Shaping a minibinder against a bacterial GGDEF domain-containing protein

We started from a helical minibinder of 72 residues, lying with its first two helices against a largely helical patch of a bacterial GGDEF domain-containing protein.

Target: MEMNINRQILSAPLLPKALETGDEGSAVLMILNNHLNPVKPGSDFKLPTFNLSQAILNALHSARRTNRLIQGLEETEKKLDAERAGIVQADNKAGAARNERISRLAVIANDGSDRFYRQVKKMVKNNYPRVLALCIDVSSYELGERLYGPEKRALFLLLNHKDAVINLLKSLII

Starting design: MTRAQEFVEFTVMELRKGKNLSLLLKYGFQLYTPEEKDEIIEEMKKAVAREPSPANRSKLKRNIQTVKKQRQ

Modelled complex:
Amino acid sequence: MEMNINRQILSAPLLPKALETGDEGSAVLMILNNHLNPVKPGSDFKLPTFNLSQAILNALHSARRTNRLIQGLEETEKKLDAERAGIVQADNKAGAARNERISRLAVIANDGSDRFYRQVKKMVKNNYPRVLALCIDVSSYELGERLYGPEKRALFLLLNHKDAVINLLKSLII
Amino acid sequence: MTRAQEFVEFTVMELRKGKNLSLLLKYGFQLYTPEEKDEIIEEMKKAVAREPSPANRSKLKRNIQTVKKQRQ
């Protein structure tokens, strides 16, 4: 019997271990699956998309204050590429690939160019399944102002530590 | 498969893994329309009837009561 559950989130990438084994994992997966939206009207690139709640903002501030929130798509891609190469080398040395889990979370604003979203799609594909991307349905100017202060912009953010990723994913449950 | 059937199938899969479903039921059920919520309850009843494990049947019955309380 074939199950017809949304496979992009519920069946493919694994949540971080601590989140999967805790009480929140099933709710997080259901919430992510039920918030998939195109990044732009008509786009085939869909991301979980949320309003900027106080809970999400608090999780982003916590990541920022603990040095687990970085900016910039290009620098992020370089770091993720190096991580992927190291994982492949370690797997080859061990003679087996390991099951990979989500360990990085990209958070993006809603006012990127078409080129920006194509680059994000490529980044997610190249690092599947380690990287999950979410869209926050506010402009990069609002997101930047809320996180960094007046006249700041934040189009692309990366949570680069599993604990920050778990904390933000838990903040989606309200 | 309907959205209601997918939700119930997911809850049964998670229950069989031994997971605590309280947060899934509290926050996941609320994502559905009133009509879909009624369909979910009917699909949960069908899942009880199909479930061979007495312990899991009892858990599924409790899950039904949990979502009925939220339906109000």

From the binder's first helix, Phe7 rested on target Met30, and Phe10 on target Leu10, Ser26, Leu29 and Met30. Binder Arg3 and Glu14 hydrogen-bonded to target Asn34 and Ser26, respectively. Binder Asn20, in a loop, leaned on target Asp23, and the second helix contributed Leu23, Leu24, Tyr27 and Leu31.

All structures and outcomes here were computed, with predicted complexes judged at their interface, and none was measured. Each design added mutations to the baseline, meaning the best binder up to that point.

The first design carried R3Y, E6L and Y27R, and predicted binding was reduced. Binder Arg3 had bonded to target Asn34, Glu6 had grazed target Asn4 and Ile5, and Tyr27 had rested on target Ile173 and Ile174. The variant could not be placed reliably, but a charged arginine would seem a poor partner for those isoleucines.

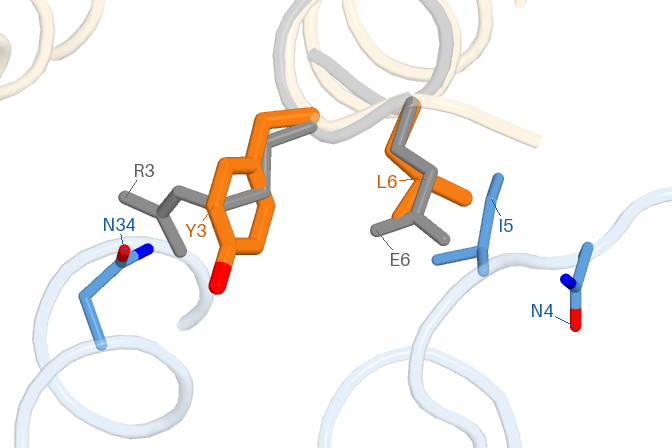
R3Y and E6L overlaid on the baseline pose near target Asn4, Ile5 and Asn34, with old side chains gray, new ones orange and target residues blue. Here and below, any dashes link polar atoms that lie close in one sampled model; the description keeps to bonds found in a majority of the models.

Next came E14D, K19Q and Y27H, which the calculation disfavored. No dependable pose emerged. Aspartate, being shorter than glutamate, may have fallen short of target Ser26, while histidine offered the target's isoleucines a smaller, more polar ring. Binder Lys19 had only brushed target Glu20 and Ser26.

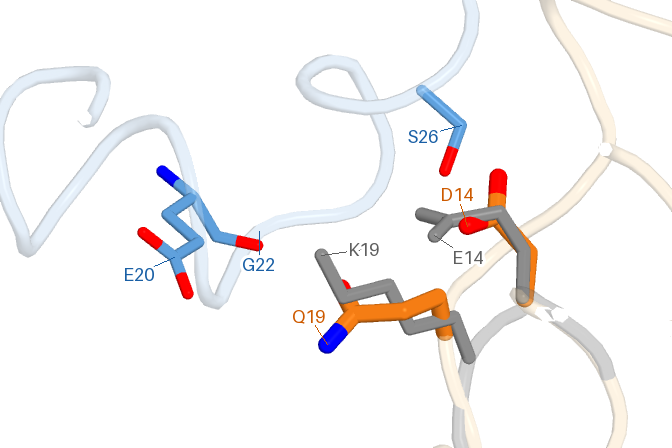
K19Q and E14D overlaid near target Glu20, Gly22 and Ser26.

Combining E6Y, Y27H and Y32F was predicted to be harmful. Binder Glu6 and Tyr32 had been marginal, the latter skimming target Met30 and Asn34. That put suspicion on replacing Tyr27 again, although the uncertain placement left this unresolved.

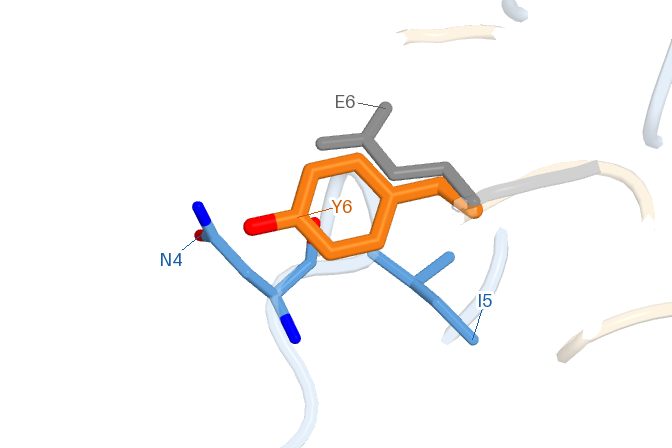
E6Y overlaid beside target Asn4 and Ile5.

With F7M, E14S and Y32V, predicted binding fell. A flexible chain replaced the ring lying on target Met30, a short serine replaced the glutamate reaching target Ser26, and binder position 32 lost its ring. Any of these could explain why the complex was no longer modelled with confidence.

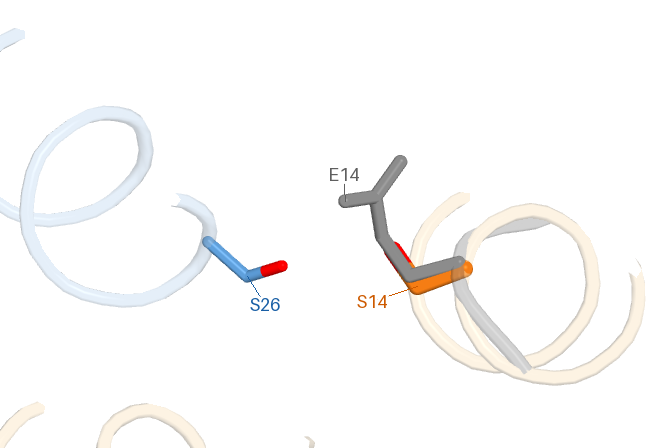
E14S overlaid next to target Ser26.

The calculation disfavored K19Y, N20K and Y27M. Lysine at binder position 20 might have been expected to suit target Asp23, where asparagine had rested, but no convincing pose appeared. Methionine at position 27 kept a greasy side chain for the target's isoleucines while giving up the flat ring.

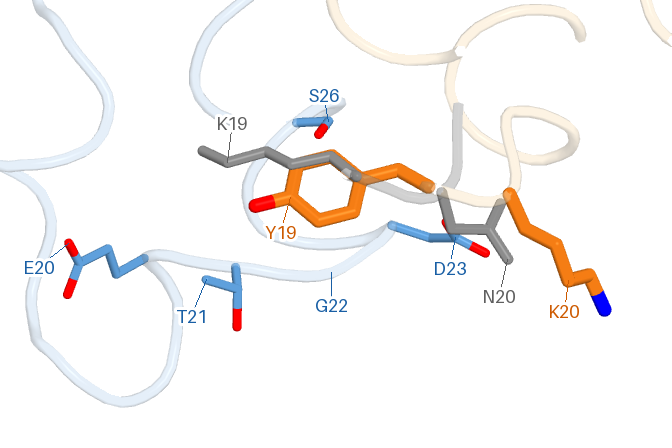
K19Y and N20K near target Glu20, Asp23 and Ser26.

F7L, L24P and Y27W together reduced predicted binding, and the pose became unreliable. The side chain facing target Met30 shrank, and the one facing target Ile173 and Ile174 grew. Binder Leu24 had nestled against target Ser26, Ala27 and Met30. Proline, lacking a backbone amide hydrogen, may have distorted the helix there.

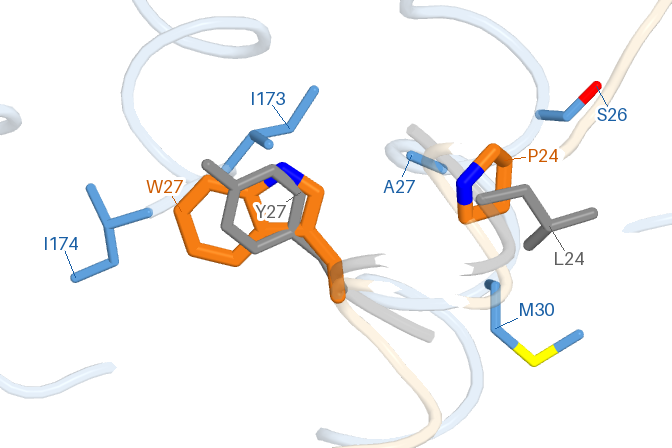
Y27W and L24P overlaid near target Ser26, Ala27, Met30, Ile173 and Ile174.

For F10N, K19M and N20R, predicted binding was essentially unchanged. The binder sat differently, with Asn10 and Arg20 making no lasting contact and Met19 now lying on target Leu10. A different pose may have offset the loss of Phe10's broad packing, so this hardly showed that the ring was dispensable in the original one. We kept the baseline.

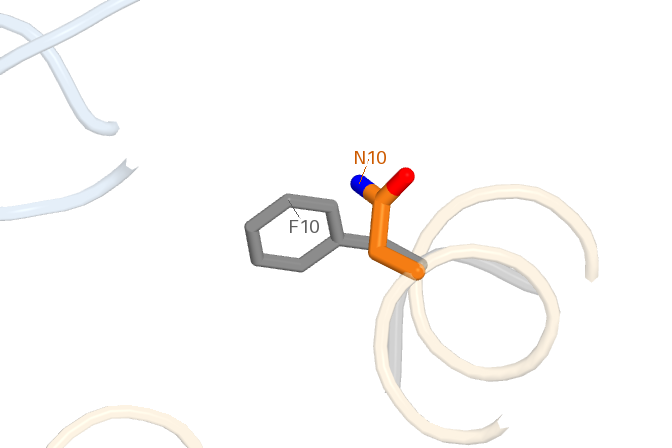
F10N with the old binder superimposed on the new pose, and no target residue near enough to draw.

The pair E6Q and F7W was predicted to be harmful. Binder position 6 was peripheral, whereas Phe7 lay directly on target Met30. Tryptophan may have been too bulky there, though the model gave no trustworthy placement to check.

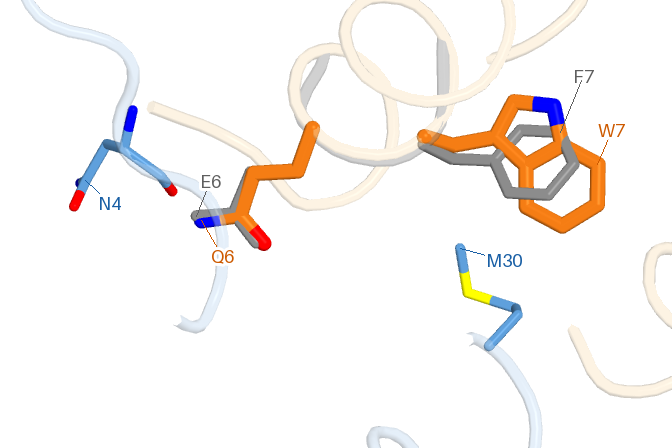
F7W and E6Q overlaid near target Asn4 and Met30.

Pairing E6Q with E14R also lowered predicted binding and left the pose in doubt. Arginine reversed the charge at binder position 14 and could not accept a hydrogen bond from target Ser26 as glutamate could.

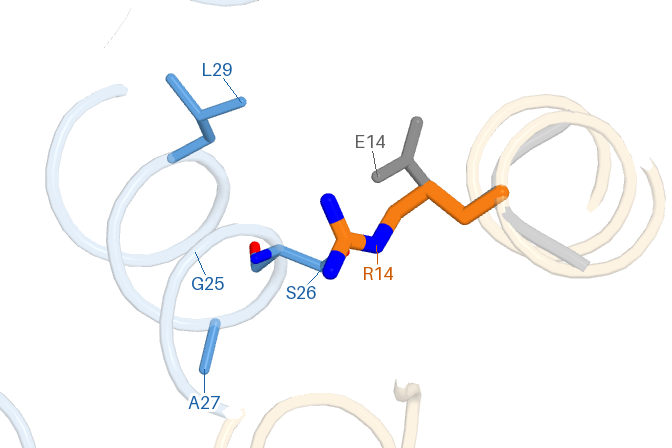
E14R overlaid near target Gly25, Ser26, Ala27 and Leu29.

E14A with Y27M was disfavored by the calculation. Alanine's side chain could not bond to target Ser26, and methionine again removed the ring from target Ile173 and Ile174. With no settled pose, the two effects could not be separated.

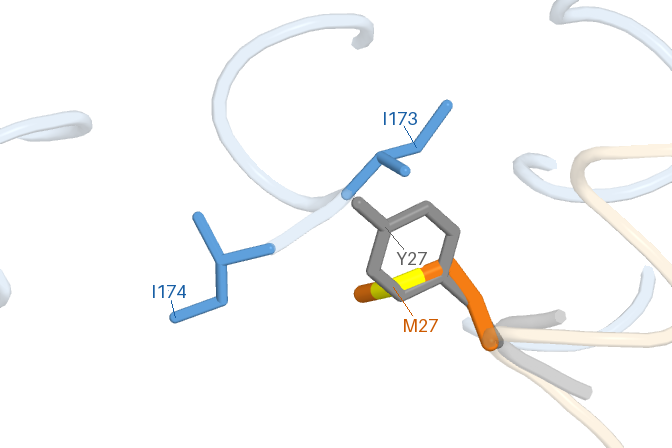
Y27M overlaid beside target Ile173 and Ile174.

Then came E6Q with L31E, and predicted binding was greatly improved. Binder Leu31 had lain against target Ile31 and Asn34, whereas glutamate hydrogen-bonded to target His35. A carboxylate is a natural partner for histidine, and this edge of the patch apparently suited a polar group. Binder Gln6 merely brushed target Met3, making L31E the likelier cause, though it was never tested alone. Both mutations entered the baseline.

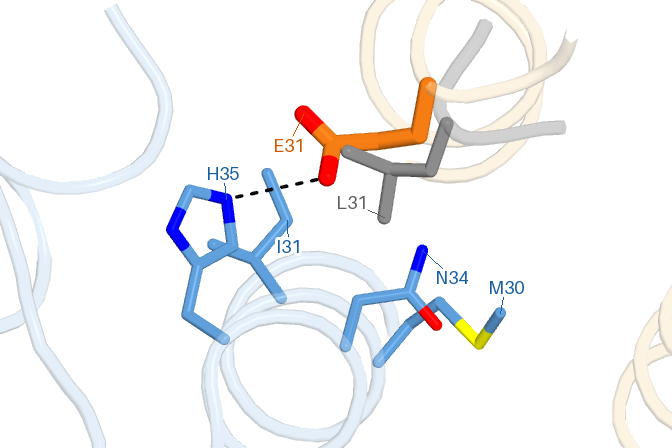
L31E among target Met30, Ile31, Asn34 and His35.

From there, Q6H and E31K were predicted to be very harmful. Binder His6 scarcely reached target Met30. Lys31 gave up the bond to target His35 and bonded to the backbone of target Ile174, while binder Tyr32 gained a bond to target Asn34. These new bonds apparently did not compensate, consistent with the acid and histidine pairing mattering.

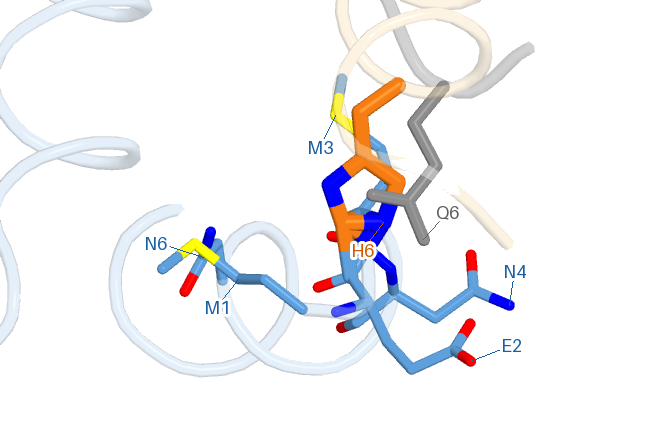
Q6H near target Met1, Glu2, Met3, Asn4 and Asn6.

The calculation strongly disfavored K19R, L24I and E31K, and found no reliable placement. In the baseline, binder Lys19 bonded to the backbone of target Glu20, something arginine could in principle also do. Isoleucine's branch near the backbone may have fitted poorly against target Ala27, and the acid facing target His35 was again gone.

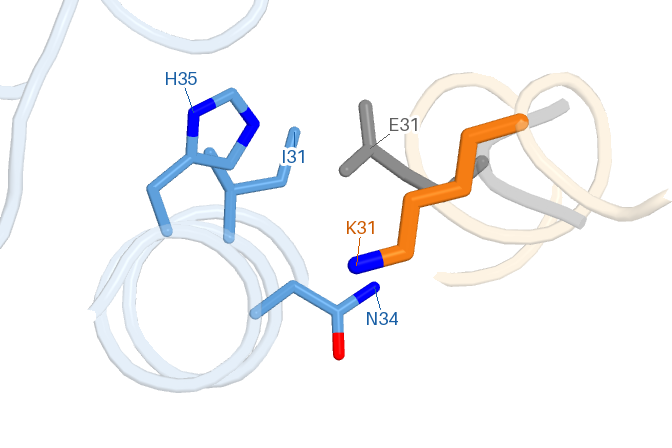
E31K overlaid near target Ile31, Asn34 and His35.

With Q6W and F10L, predicted binding dropped sharply. Binder Trp6 settled onto target Met30 and Asn33, and Glu31 also met that methionine. But binder Leu10 kept only Met30, losing the phenylalanine's reach to target Ser26 and Leu29, and binder Leu24 slipped off target Ala27. Added packing at the rim seemingly could not replace a good fit at the center.

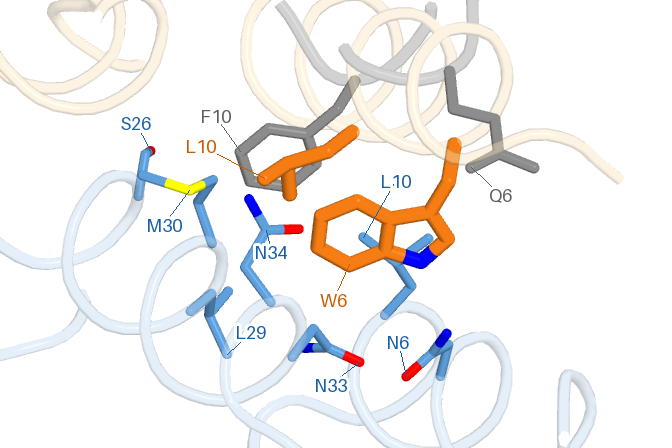
Q6W and F10L near target Leu10, Ser26, Leu29, Met30 and Asn33.

R3Y, E14S and L23N were heavily disfavored by the calculation, with no credible pose. Binder Arg3 only grazed target Asn34 in this baseline. The likelier costs were shortening the partner of target Ser26 and replacing binder Leu23, which had lain along target Asp23 and Glu24.

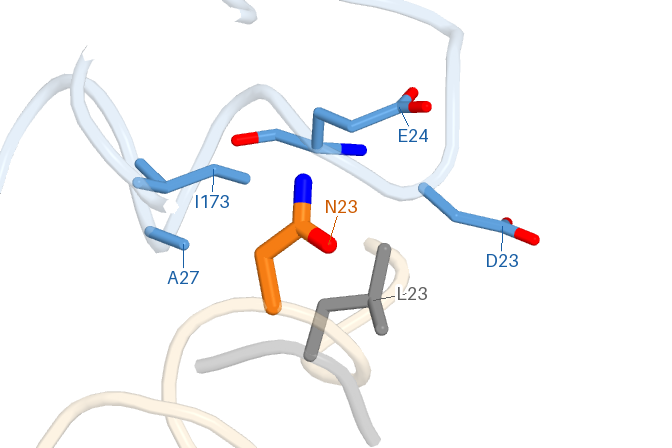
L23N overlaid near target Asp23, Glu24, Ala27 and Ile173.

Predicted binding was much reduced by R3G and L24D, and the placement was again uncertain. Glycine may have loosened the binder's first helix. Aspartate would have put a charge against target Ala27 and Met30, close to the acidic target Asp23 and Glu24, probably a costly substitute for leucine.

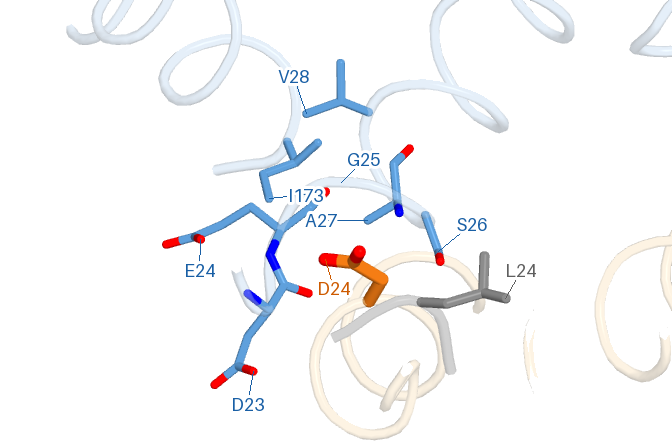
L24D overlaid near target Asp23, Glu24, Ser26 and Ala27.

G28A, P52N and N63I were predicted to be very helpful. Binder Gly28 had made no lasting contact, but alanine's methyl group met target Met30 and Ile31, and alanine also tends to steady a helix. Binder Tyr32 gained a hydrogen bond to target Asn34. Binder positions 52 and 63 had no steady target contact before or after, so G28A offered the most direct explanation, although indirect effects of the others remained possible. All three were kept.

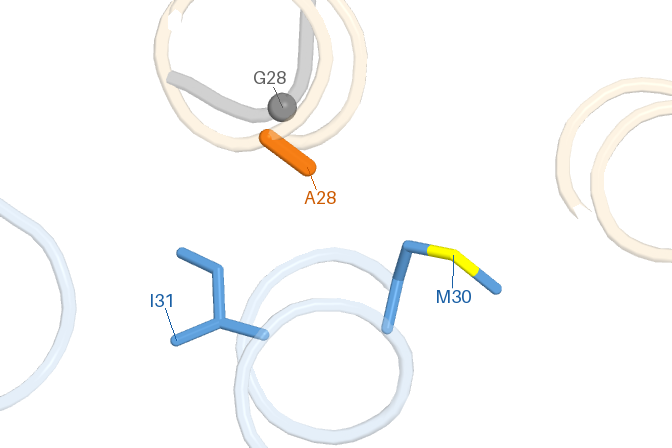
G28A against target Met30 and Ile31.

That design was the best overall. It carried E6Q, G28A, L31E, P52N and N63I, its interface was modelled with confidence, and its predicted binding was far better than at the start.

Final design: MTRAQQFVEFTVMELRKGKNLSLLLKYAFQEYTPEEKDEIIEEMKKAVARENSPANRSKLKRIIQTVKKQRQ

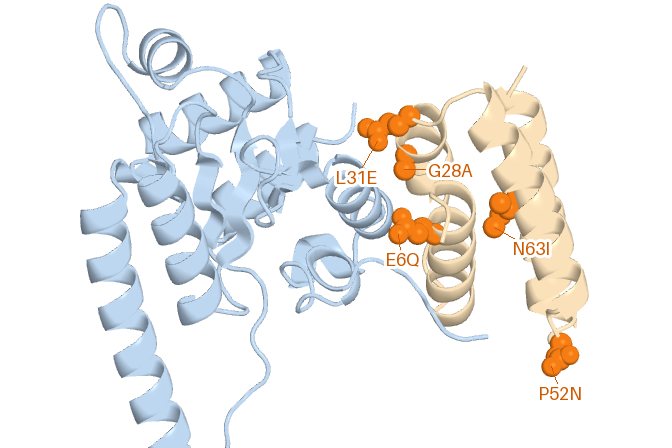
The final complex, with the target pale blue, the binder pale orange and side chains that differ from the start as orange spheres.

So what did this target want? Mutations always came in groups, which left each preference an inference. The predictions favored a hydrophobic center around target Met30, with phenylalanines at binder positions 7 and 10, leucine at 24 and a small alanine at 28. Flanking it, they favored keeping binder Leu23 along target Asp23 and Glu24, and binder Tyr27 on target Ile173.

At the edges, they favored polar partners with enough reach: binder Glu14 for target Ser26, binder Glu31 for target His35 and, less certainly, binder Tyr32 for target Asn34. They argued against proline or charge at binder position 24, lysine at 31, replacing Glu14 or Tyr27, and trading central packing for bulk at the rim.